Mutating a minibinder against a bacterial PIN domain-containing protein

Target, a bacterial PIN domain-containing protein: MTVTLVDTGPLVAAIDRGERHHPWARAQLAALLPPLFTCEAVLAEAAYLLRSAGGTGDELFTWLQRGALRVDFSVQGEHEEVGRLFRKYAPRMDFADACMVRMSEKWRDVVVLTLDRDFHFYRRHGRKVIPLLMPG

Starting minibinder: MSEEEKELAIKIIKKISKNLFELTTDGGKFSSGEIAEKIEEFVEIYKEFEEKPSEKILKKLQKLLEKVS

Computed backbone of the complex, before any changes:
């Protein structure tokens, strides 16, 4: 079973109708098997961006309550490996990216849903390409 | 299980996934707890399908599709 990890860009795009990739993000979320996994760093970024765009961000909590999104990731528990990734790819990799790359290492079959082309450069397990779902 | 039955099961899986996503957004006739239970049921049936496709699993998928349609 392939696990889907969802990054900030697609979450915001799926909720905010004004986003360039809104139709694509909605279609992906509708086609992917629930739950989609994410982390608190991504949720914090998405909440900030949604409010900055004039929305409430309530959909994030509704999707958590209804089981569409799930957070099982603990930075406290994973800090050693997250920190190593964060330093390895400094200064380009931000904190949420480091969490997402670390999450991709916790499943054999994983795909990352993202709008950030920098994920083409990041590696999981040191040298492995991270499978991605991106527009275009 | 025939290839035709496998193709039907895949189509039903895609429709269930789409309907569940719409319910997570709109809610419709279900409470949040009911939607979460349906998602858990779907994940379990899908795991069984990946492990061993069968007519029994296809019938489970058809019944779930009826519930979320």
């Amino acid at each position: 079973m392939t696990v889907t990890l969802v990054d900030t860009g697609p979450l915001v795009a799926a909720i905010d109708r004004g986003e360039r990739h809104h139709p694509w993000a909605r279609a992906q979320l509708a086609a992917l098997l629930p739950p989609l996994f994410t982390c608190e760093a991504v949720l914090a970024e998405a909440a900030y961006l949604l409010r900055s765009a004039g929305g409430t961000g309530d959909e994030l909590f509704t999707w958590l309550q209804r089981g569409a999104l799930r957070v099982d990731f603990s930075v406290q528990g994973e800090h050693e490996e997250v920190g190593r990734l964060f330093r390895k790819y400094a200064p380009r990799m931000d904190f949420a990216d480091a969490c997402m790359v670390r999450m991709s290492e916790k499943w054999r079959d994983v795909v990352v849903l993202t709008l950030d082309r920098d994920f083409h450069f990041y590696r999981r397990h040191g040298r492995k390409v991270i499978p991605l779902l991106m527009p275009g | 299980m025939s290839e035709e039955e496998k193709e039907l099961a895949i189509k039903i899986i895609k429709k269930i996934s789409k309907n569940l996503f719409e319910l997570t957004t709109d809610g419709g006739k279900f409470s949040s707890g009911e939607i979460a239970e349906k998602i858990e049921e779907f994940v379990e049936i899908y795991k069984e399908f990946e492990e061993k496709p069968s007519e029994k699993i296809l019938k489970k998928l058809q019944k779930l599709l009826e519930k979320v349609s």

The structures and binding effects below are a prediction model's estimates, and none was measured.

1. I35Q replaced Ile35, in the binder's second helix, which packed against target Arg66. Judged against the starting design, the variant's predicted hold on the target was looser. The model could not place it reliably, but polar glutamine may have been a poorer partner for the hydrocarbon stretch of the arginine side chain.

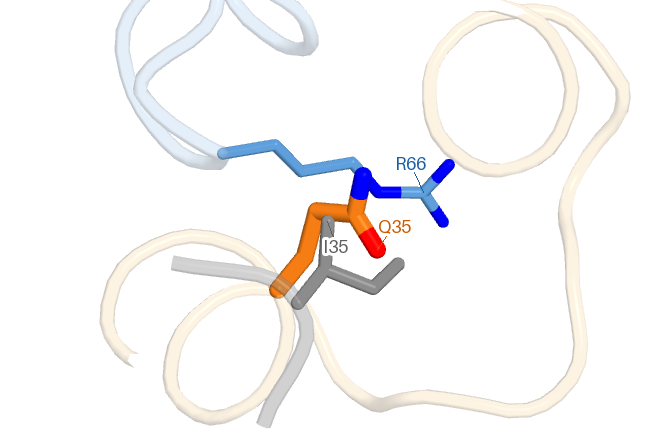
I35Q beside target Arg66, with the old side chain in gray, the new one in orange and target residues in blue. The close-ups each come from a single predicted structure, whose polar contacts are dashed; the text counts only contacts that most of the models share.

2. G27E changed the binder's loop residue Gly27, which only grazed target Arg66. The variant was predicted to bind about as well as the current lead, still the starting design. Its pose was uncertain, so there was no evidence that the glutamate paired with the arginine.

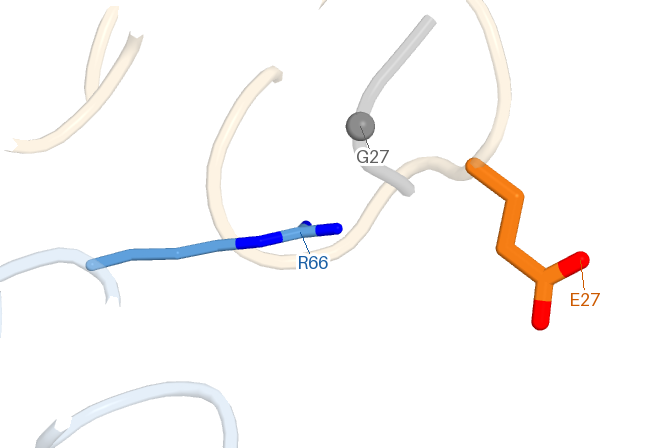
G27E with target Arg66.

3. F21Y added a hydroxyl to Phe21, in the binder's first helix, which lay against target Arg26, Leu29, Ala30 and Trp63. What it produced was essentially unaltered predicted binding. No dependable pose emerged, though keeping the aromatic ring may have preserved what mattered. The mutation was not kept.

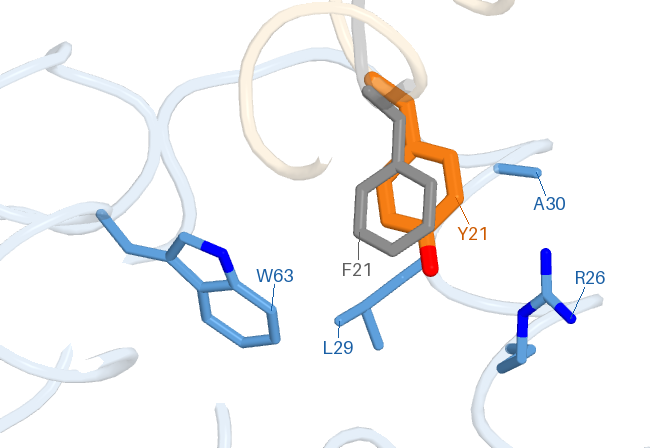
F21Y with target Arg26, Leu29, Ala30 and Trp63.

4. D26P replaced Asp26, at the end of the binder's first helix and scarcely in contact with target Arg66. Carrying it, the binder was expected to attach less firmly. The complex was too uncertain to read. Proline lacks a backbone NH and restricts the chain, which may have disturbed the end of the helix.

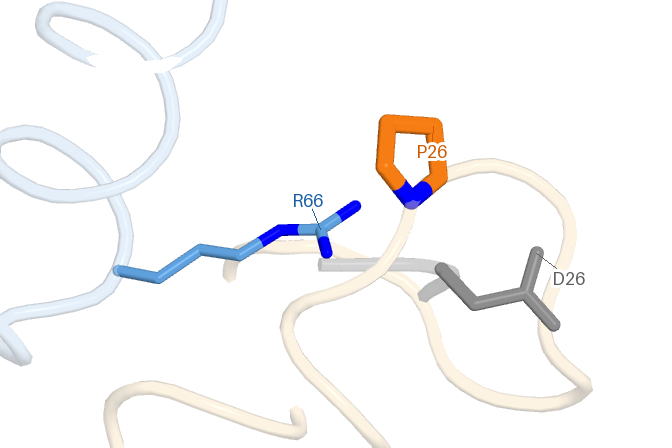
D26P with target Arg66.

5. I13F enlarged Ile13, a first-helix binder residue that just brushed target Leu33. The binding outlook was likely neutral. The phenylalanine made no consistent contact with the target, so its extra surface apparently went unused, and the starting design remained the lead.

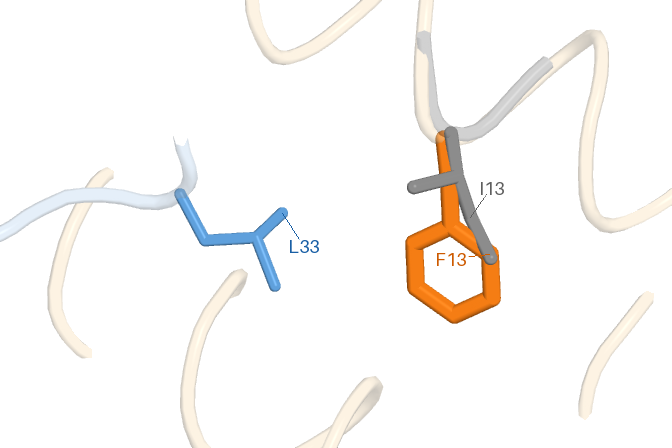
I13F with target Leu33.

6. T24I changed the binder's first-helix Thr24, which packed on target Arg66 and Ala68 and made a backbone hydrogen bond to Arg66. With it applied, binding was predicted to strengthen, and the variant became the current lead. Ile24 kept the hydrogen bond and Ala68, but packed against Trp63 in place of Arg66. Binder Thr25 also reached Trp63. Trading a hydroxyl for more hydrocarbon probably suited this aromatic patch.

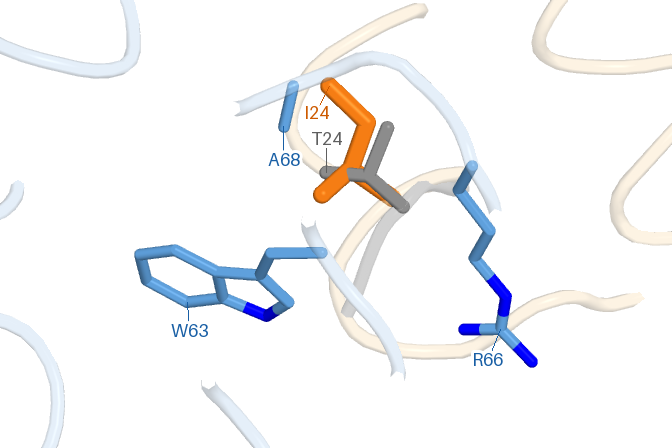
T24I with target Trp63, Arg66 and Ala68.

7. L23S shrank the binder's first-helix Leu23, which had only marginal contact with target Arg66 in the current lead. Against that lead, the variant's predicted hold was far looser. No trustworthy pose was found. With so little target contact to lose, I suspect the leucine supported the binder's own structure.

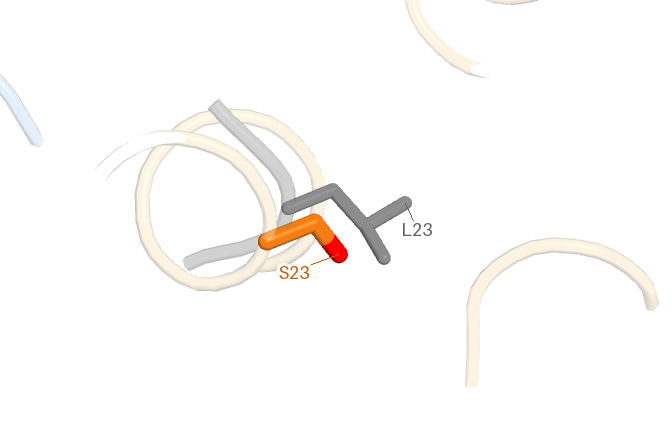
L23S, with no target residue near enough to draw.

8. S32Y replaced Ser32, in the binder's second helix, which sat against target Gln65 and Arg66 and hydrogen-bonded to Arg66. The variant was expected to bind much more weakly than the current lead. The model did not settle on a placement, but a tyrosine ring was plausibly too bulky for a close polar contact made by serine.

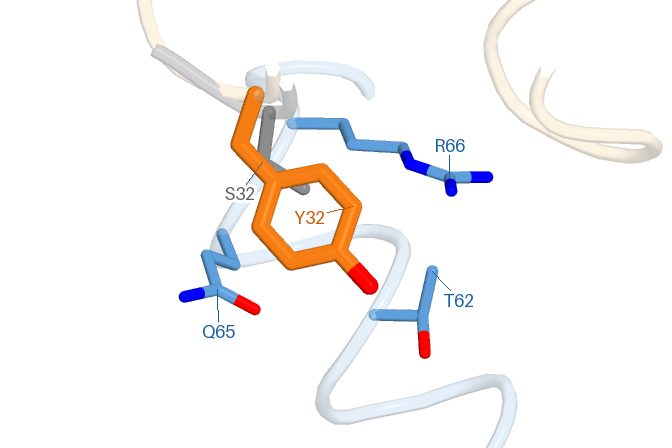
S32Y with target Thr62, Gln65 and Arg66.

9. F42A removed the ring from the binder's second-helix Phe42, which rested on target Leu33 and Pro34. What it produced was much tighter predicted binding, making this the current lead, with T24I retained. Ala42 hardly reached Leu33, but binder Leu20 and Ile24 now packed on Pro34, and binder Ala36 gained a backbone-to-backbone hydrogen bond with Arg66. Binder Ser17 lost its hydrogen bonds to the backbone of target Ala30 and Leu32. The ring had probably kept the two helices from settling around Pro34.

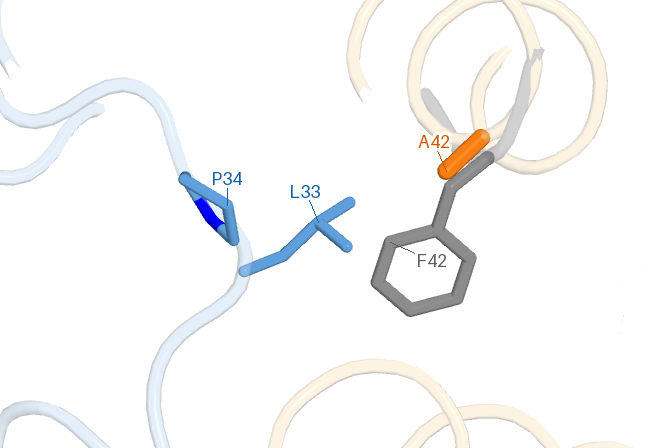
F42A with target Leu33 and Pro34.

10. G27P altered the binder's loop Gly27, still at the fringe of target Arg66. Carrying it, the binder was predicted to attach far less firmly. Pro27 did pack on Arg66, while binder Lys47 lost contact with target Met1. Since glutamate had been tolerated here in an earlier background, proline's rigid backbone seemed a likelier cause than simply having a side chain.

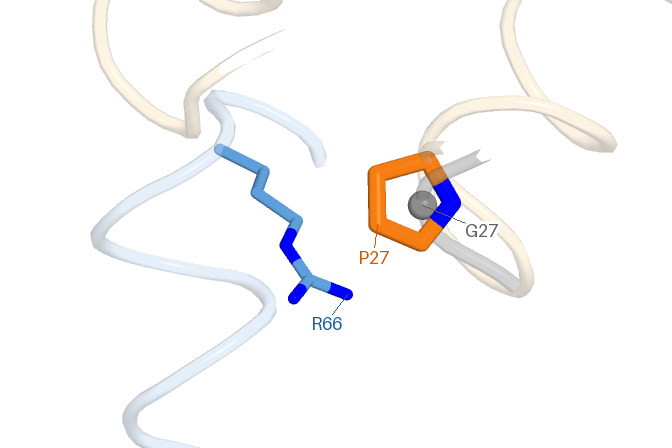
G27P with target Arg66.

11. I39E put a charge at Ile39, in the binder's second helix, which packed against target Pro34 and Gly67. The predicted binding outlook was strongly negative. The pose was unreliable, but a carboxylate would presumably give up water here without finding a charged partner in either proline or glycine.

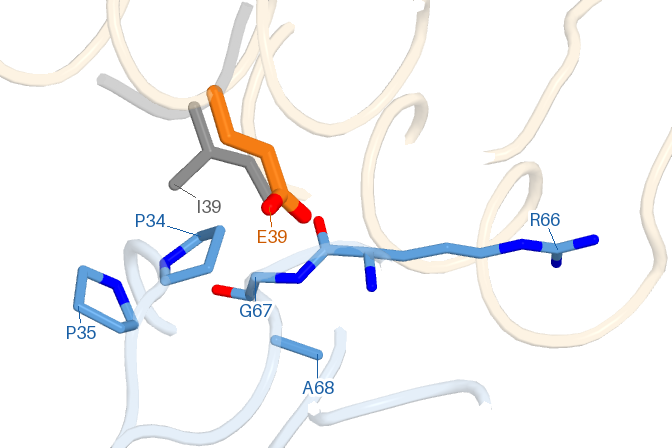
I39E with target Pro34, Pro35, Arg66, Gly67 and Ala68.

12. S17N changed the binder's first-helix Ser17, by now only skimming target Ala30, Ala31, Leu32 and Leu33. With it applied, binding was expected to weaken sharply. No convincing complex was modelled. A short, polar amide may have fitted poorly against that nonpolar stretch, and asparagine is also a weak helix former.

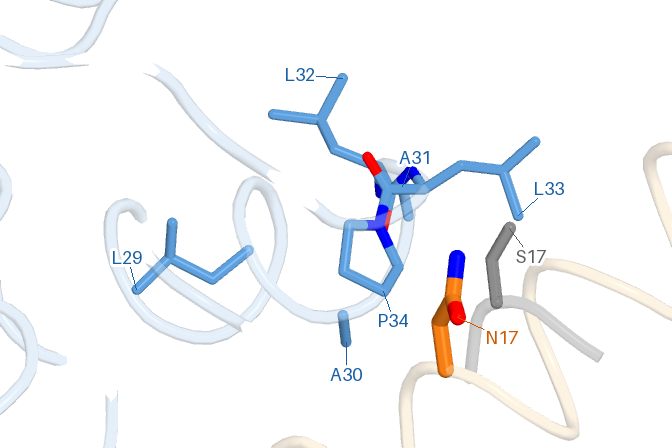
S17N with target Leu29 through Pro34.

13. L23M swapped the binder's Leu23, barely in reach of target Arg66, for an unbranched hydrophobic residue. Judged against the current lead, the predicted hold was much looser. Met23 made a backbone hydrogen bond to Arg66, so the contacts did not explain the drop. Together with the serine result, this suggested that leucine's particular shape mattered within the binder.

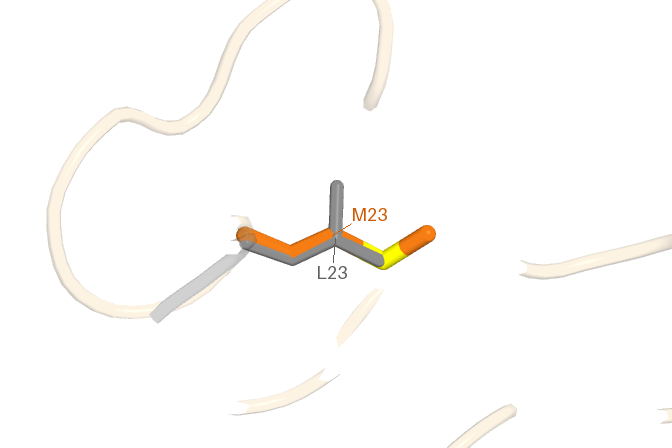
L23M, with no target residue within drawing range.

14. E50Y replaced the binder's second-helix Glu50, which packed on target Met1 and hydrogen-bonded to its backbone. The variant was predicted to bind far more weakly than the current lead. Tyr50 still touched Met1, but the hydrogen bond was gone. Binder Val43 and Tyr46 lost Met1 and binder Leu20 lost Pro34, although binder Leu23 gained a backbone hydrogen bond to Arg66. The glutamate probably held the target's first residue where its neighbors could pack on it.

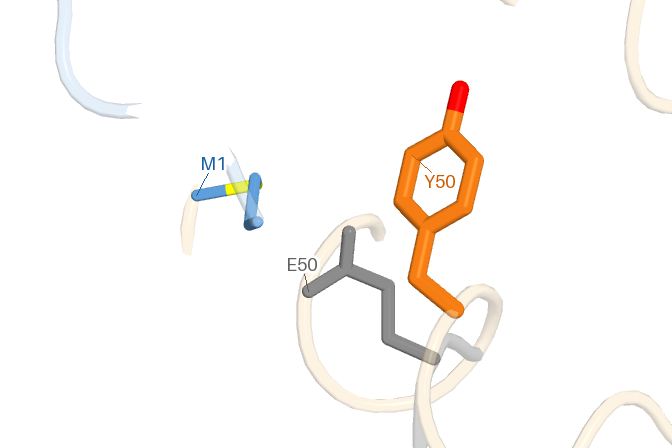
E50Y with target Met1.

15. I35T shortened the binder's Ile35, which still lay against target Arg66. What it produced was weaker predicted binding. Thr35 kept that contact, so the difference was presumably in its quality. Threonine, like glutamine before it, offered a more polar surface than isoleucine to the arginine's carbon chain.

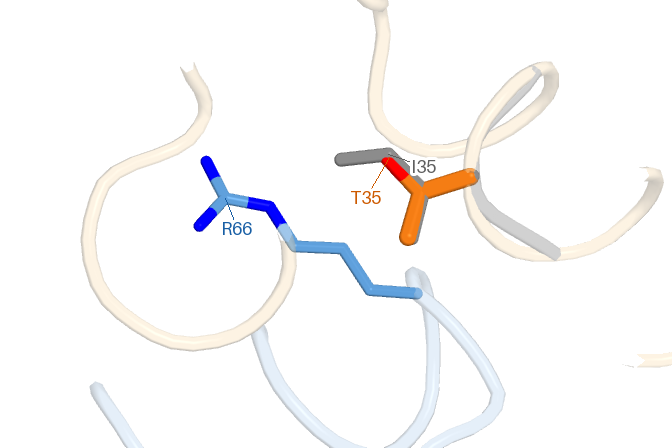
I35T with target Arg66.

16. V43I added one carbon to the binder's second-helix Val43, which packed on target Met1. Carrying it, the binder was expected to attach much less firmly. The model gave no secure pose, leaving the cause open, though this site may have had no room for even a slightly larger side chain.

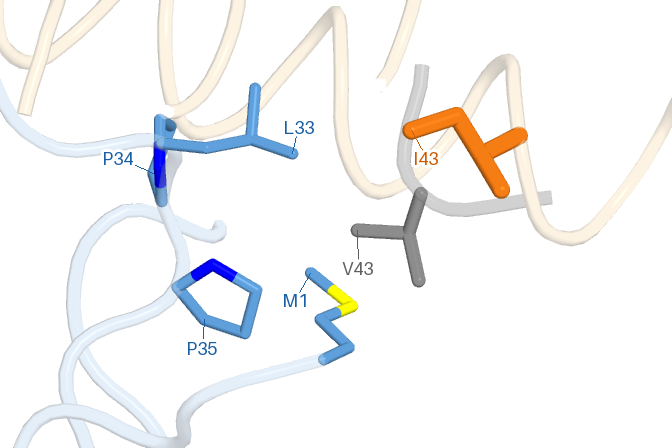
V43I laid onto the earlier design's pose, with target Met1, Leu33, Pro34 and Pro35.

17. A42L restored some bulk at the binder's Ala42, which scarcely touched target Leu33. The binding outlook was likely negative. Leu42 packed on Leu33 and binder Leu23 gained a backbone hydrogen bond to Arg66, but binder Leu20 and Ile24 both lost Pro34. As with phenylalanine, a large residue here seemed to make its own contact at the expense of more useful ones.

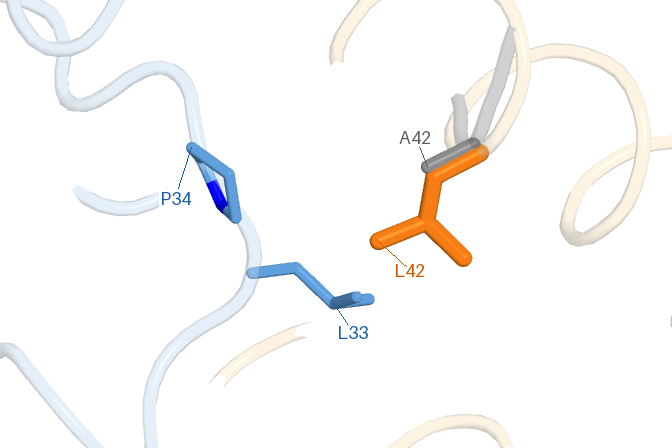
A42L with target Leu33 and Pro34.

18. I24T reverted the binder's Ile24, which packed on target Pro34, Trp63 and Ala68 and made a backbone hydrogen bond to Arg66. With it applied, binding was predicted to weaken greatly. Thr24 kept the hydrogen bond and packed on Arg66 and Ala68, but reached neither Pro34 nor Trp63. Binder Phe21 picked up Trp63, while binder Thr25 lost it, Ala36 lost its bond to Arg66 and Val43 lost Met1. Isoleucine's nonpolar reach therefore appeared to matter with either residue at position 42.

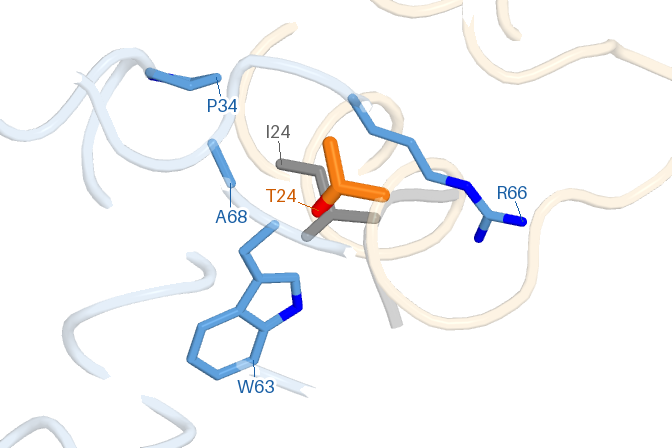
I24T with target Pro34, Trp63, Arg66 and Ala68.

19. S17K lengthened the binder's Ser17, which only grazed target Ala30 through Leu33. Judged against the current lead, the variant's predicted hold was firmer, and it became the lead. Lys17 packed on Ala31, Leu32 and Leu33, and binder Val43 gained Leu33, while binder Thr25 lost Trp63. Unlike asparagine, lysine suits a helix and has a long carbon chain, which could probably lie along this surface while leaving its charge in water.

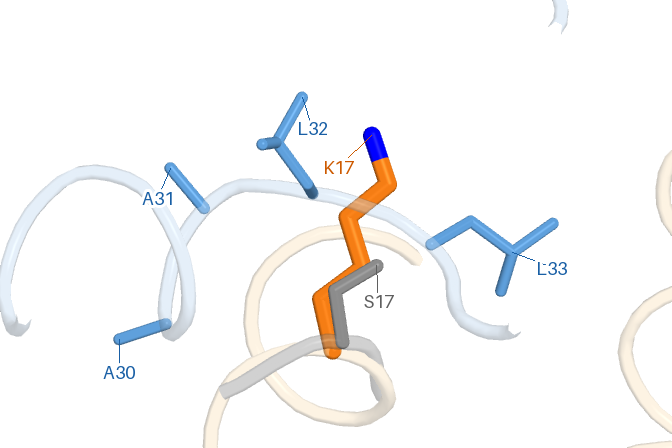
S17K with target Ala30, Ala31, Leu32 and Leu33.

The best design overall combined T24I, F42A and S17K. It was predicted to bind far better than the starting design, and its interface was modelled with confidence.

Final minibinder: MSEEEKELAIKIIKKIKKNLFELITDGGKFSSGEIAEKIEEAVEIYKEFEEKPSEKILKKLQKLLEKVS

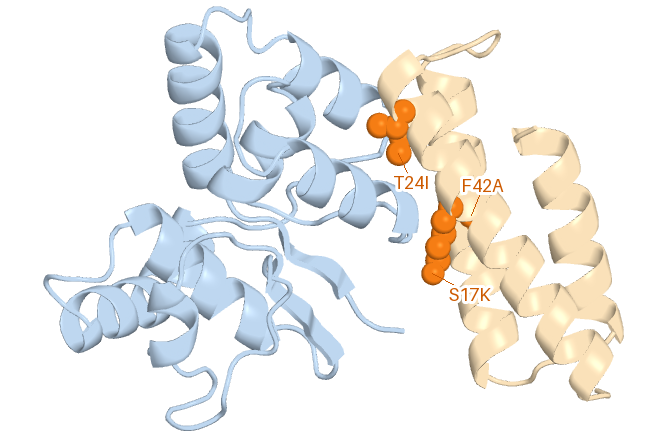
The whole final complex, with the target in pale blue, the binder in pale orange and the side chains that differ from the start as orange spheres.

For this target, the predictions favored nonpolar packing around its Leu33, Pro34 and Trp63. That meant binder Leu20, Ile24 and Ile39 against Pro34, with Ile24 also reaching Trp63 and Ala68, and a small alanine at position 42 that apparently made room for them. Along the target's Arg26 to Leu33 stretch, they favored lysine's long chain at binder position 17 and accepted either aromatic residue tried at 21.

At target Arg66, the preferred binder residues were a small, hydrogen-bonding Ser32 and a nonpolar Ile35, backed by backbone hydrogen bonds from Ile24 and Ala36. Target Met1 was held by binder Val43, Tyr46 and Lys47, with Glu50 bonding to its backbone.

On the binder, the predictions argued against extra bulk at 32, 42 and 43, polar or charged replacements at 24, 35 and 39, asparagine at 17, tyrosine at 50 and proline at 26 or 27. They also favored keeping Leu23, even though it hardly touched the target.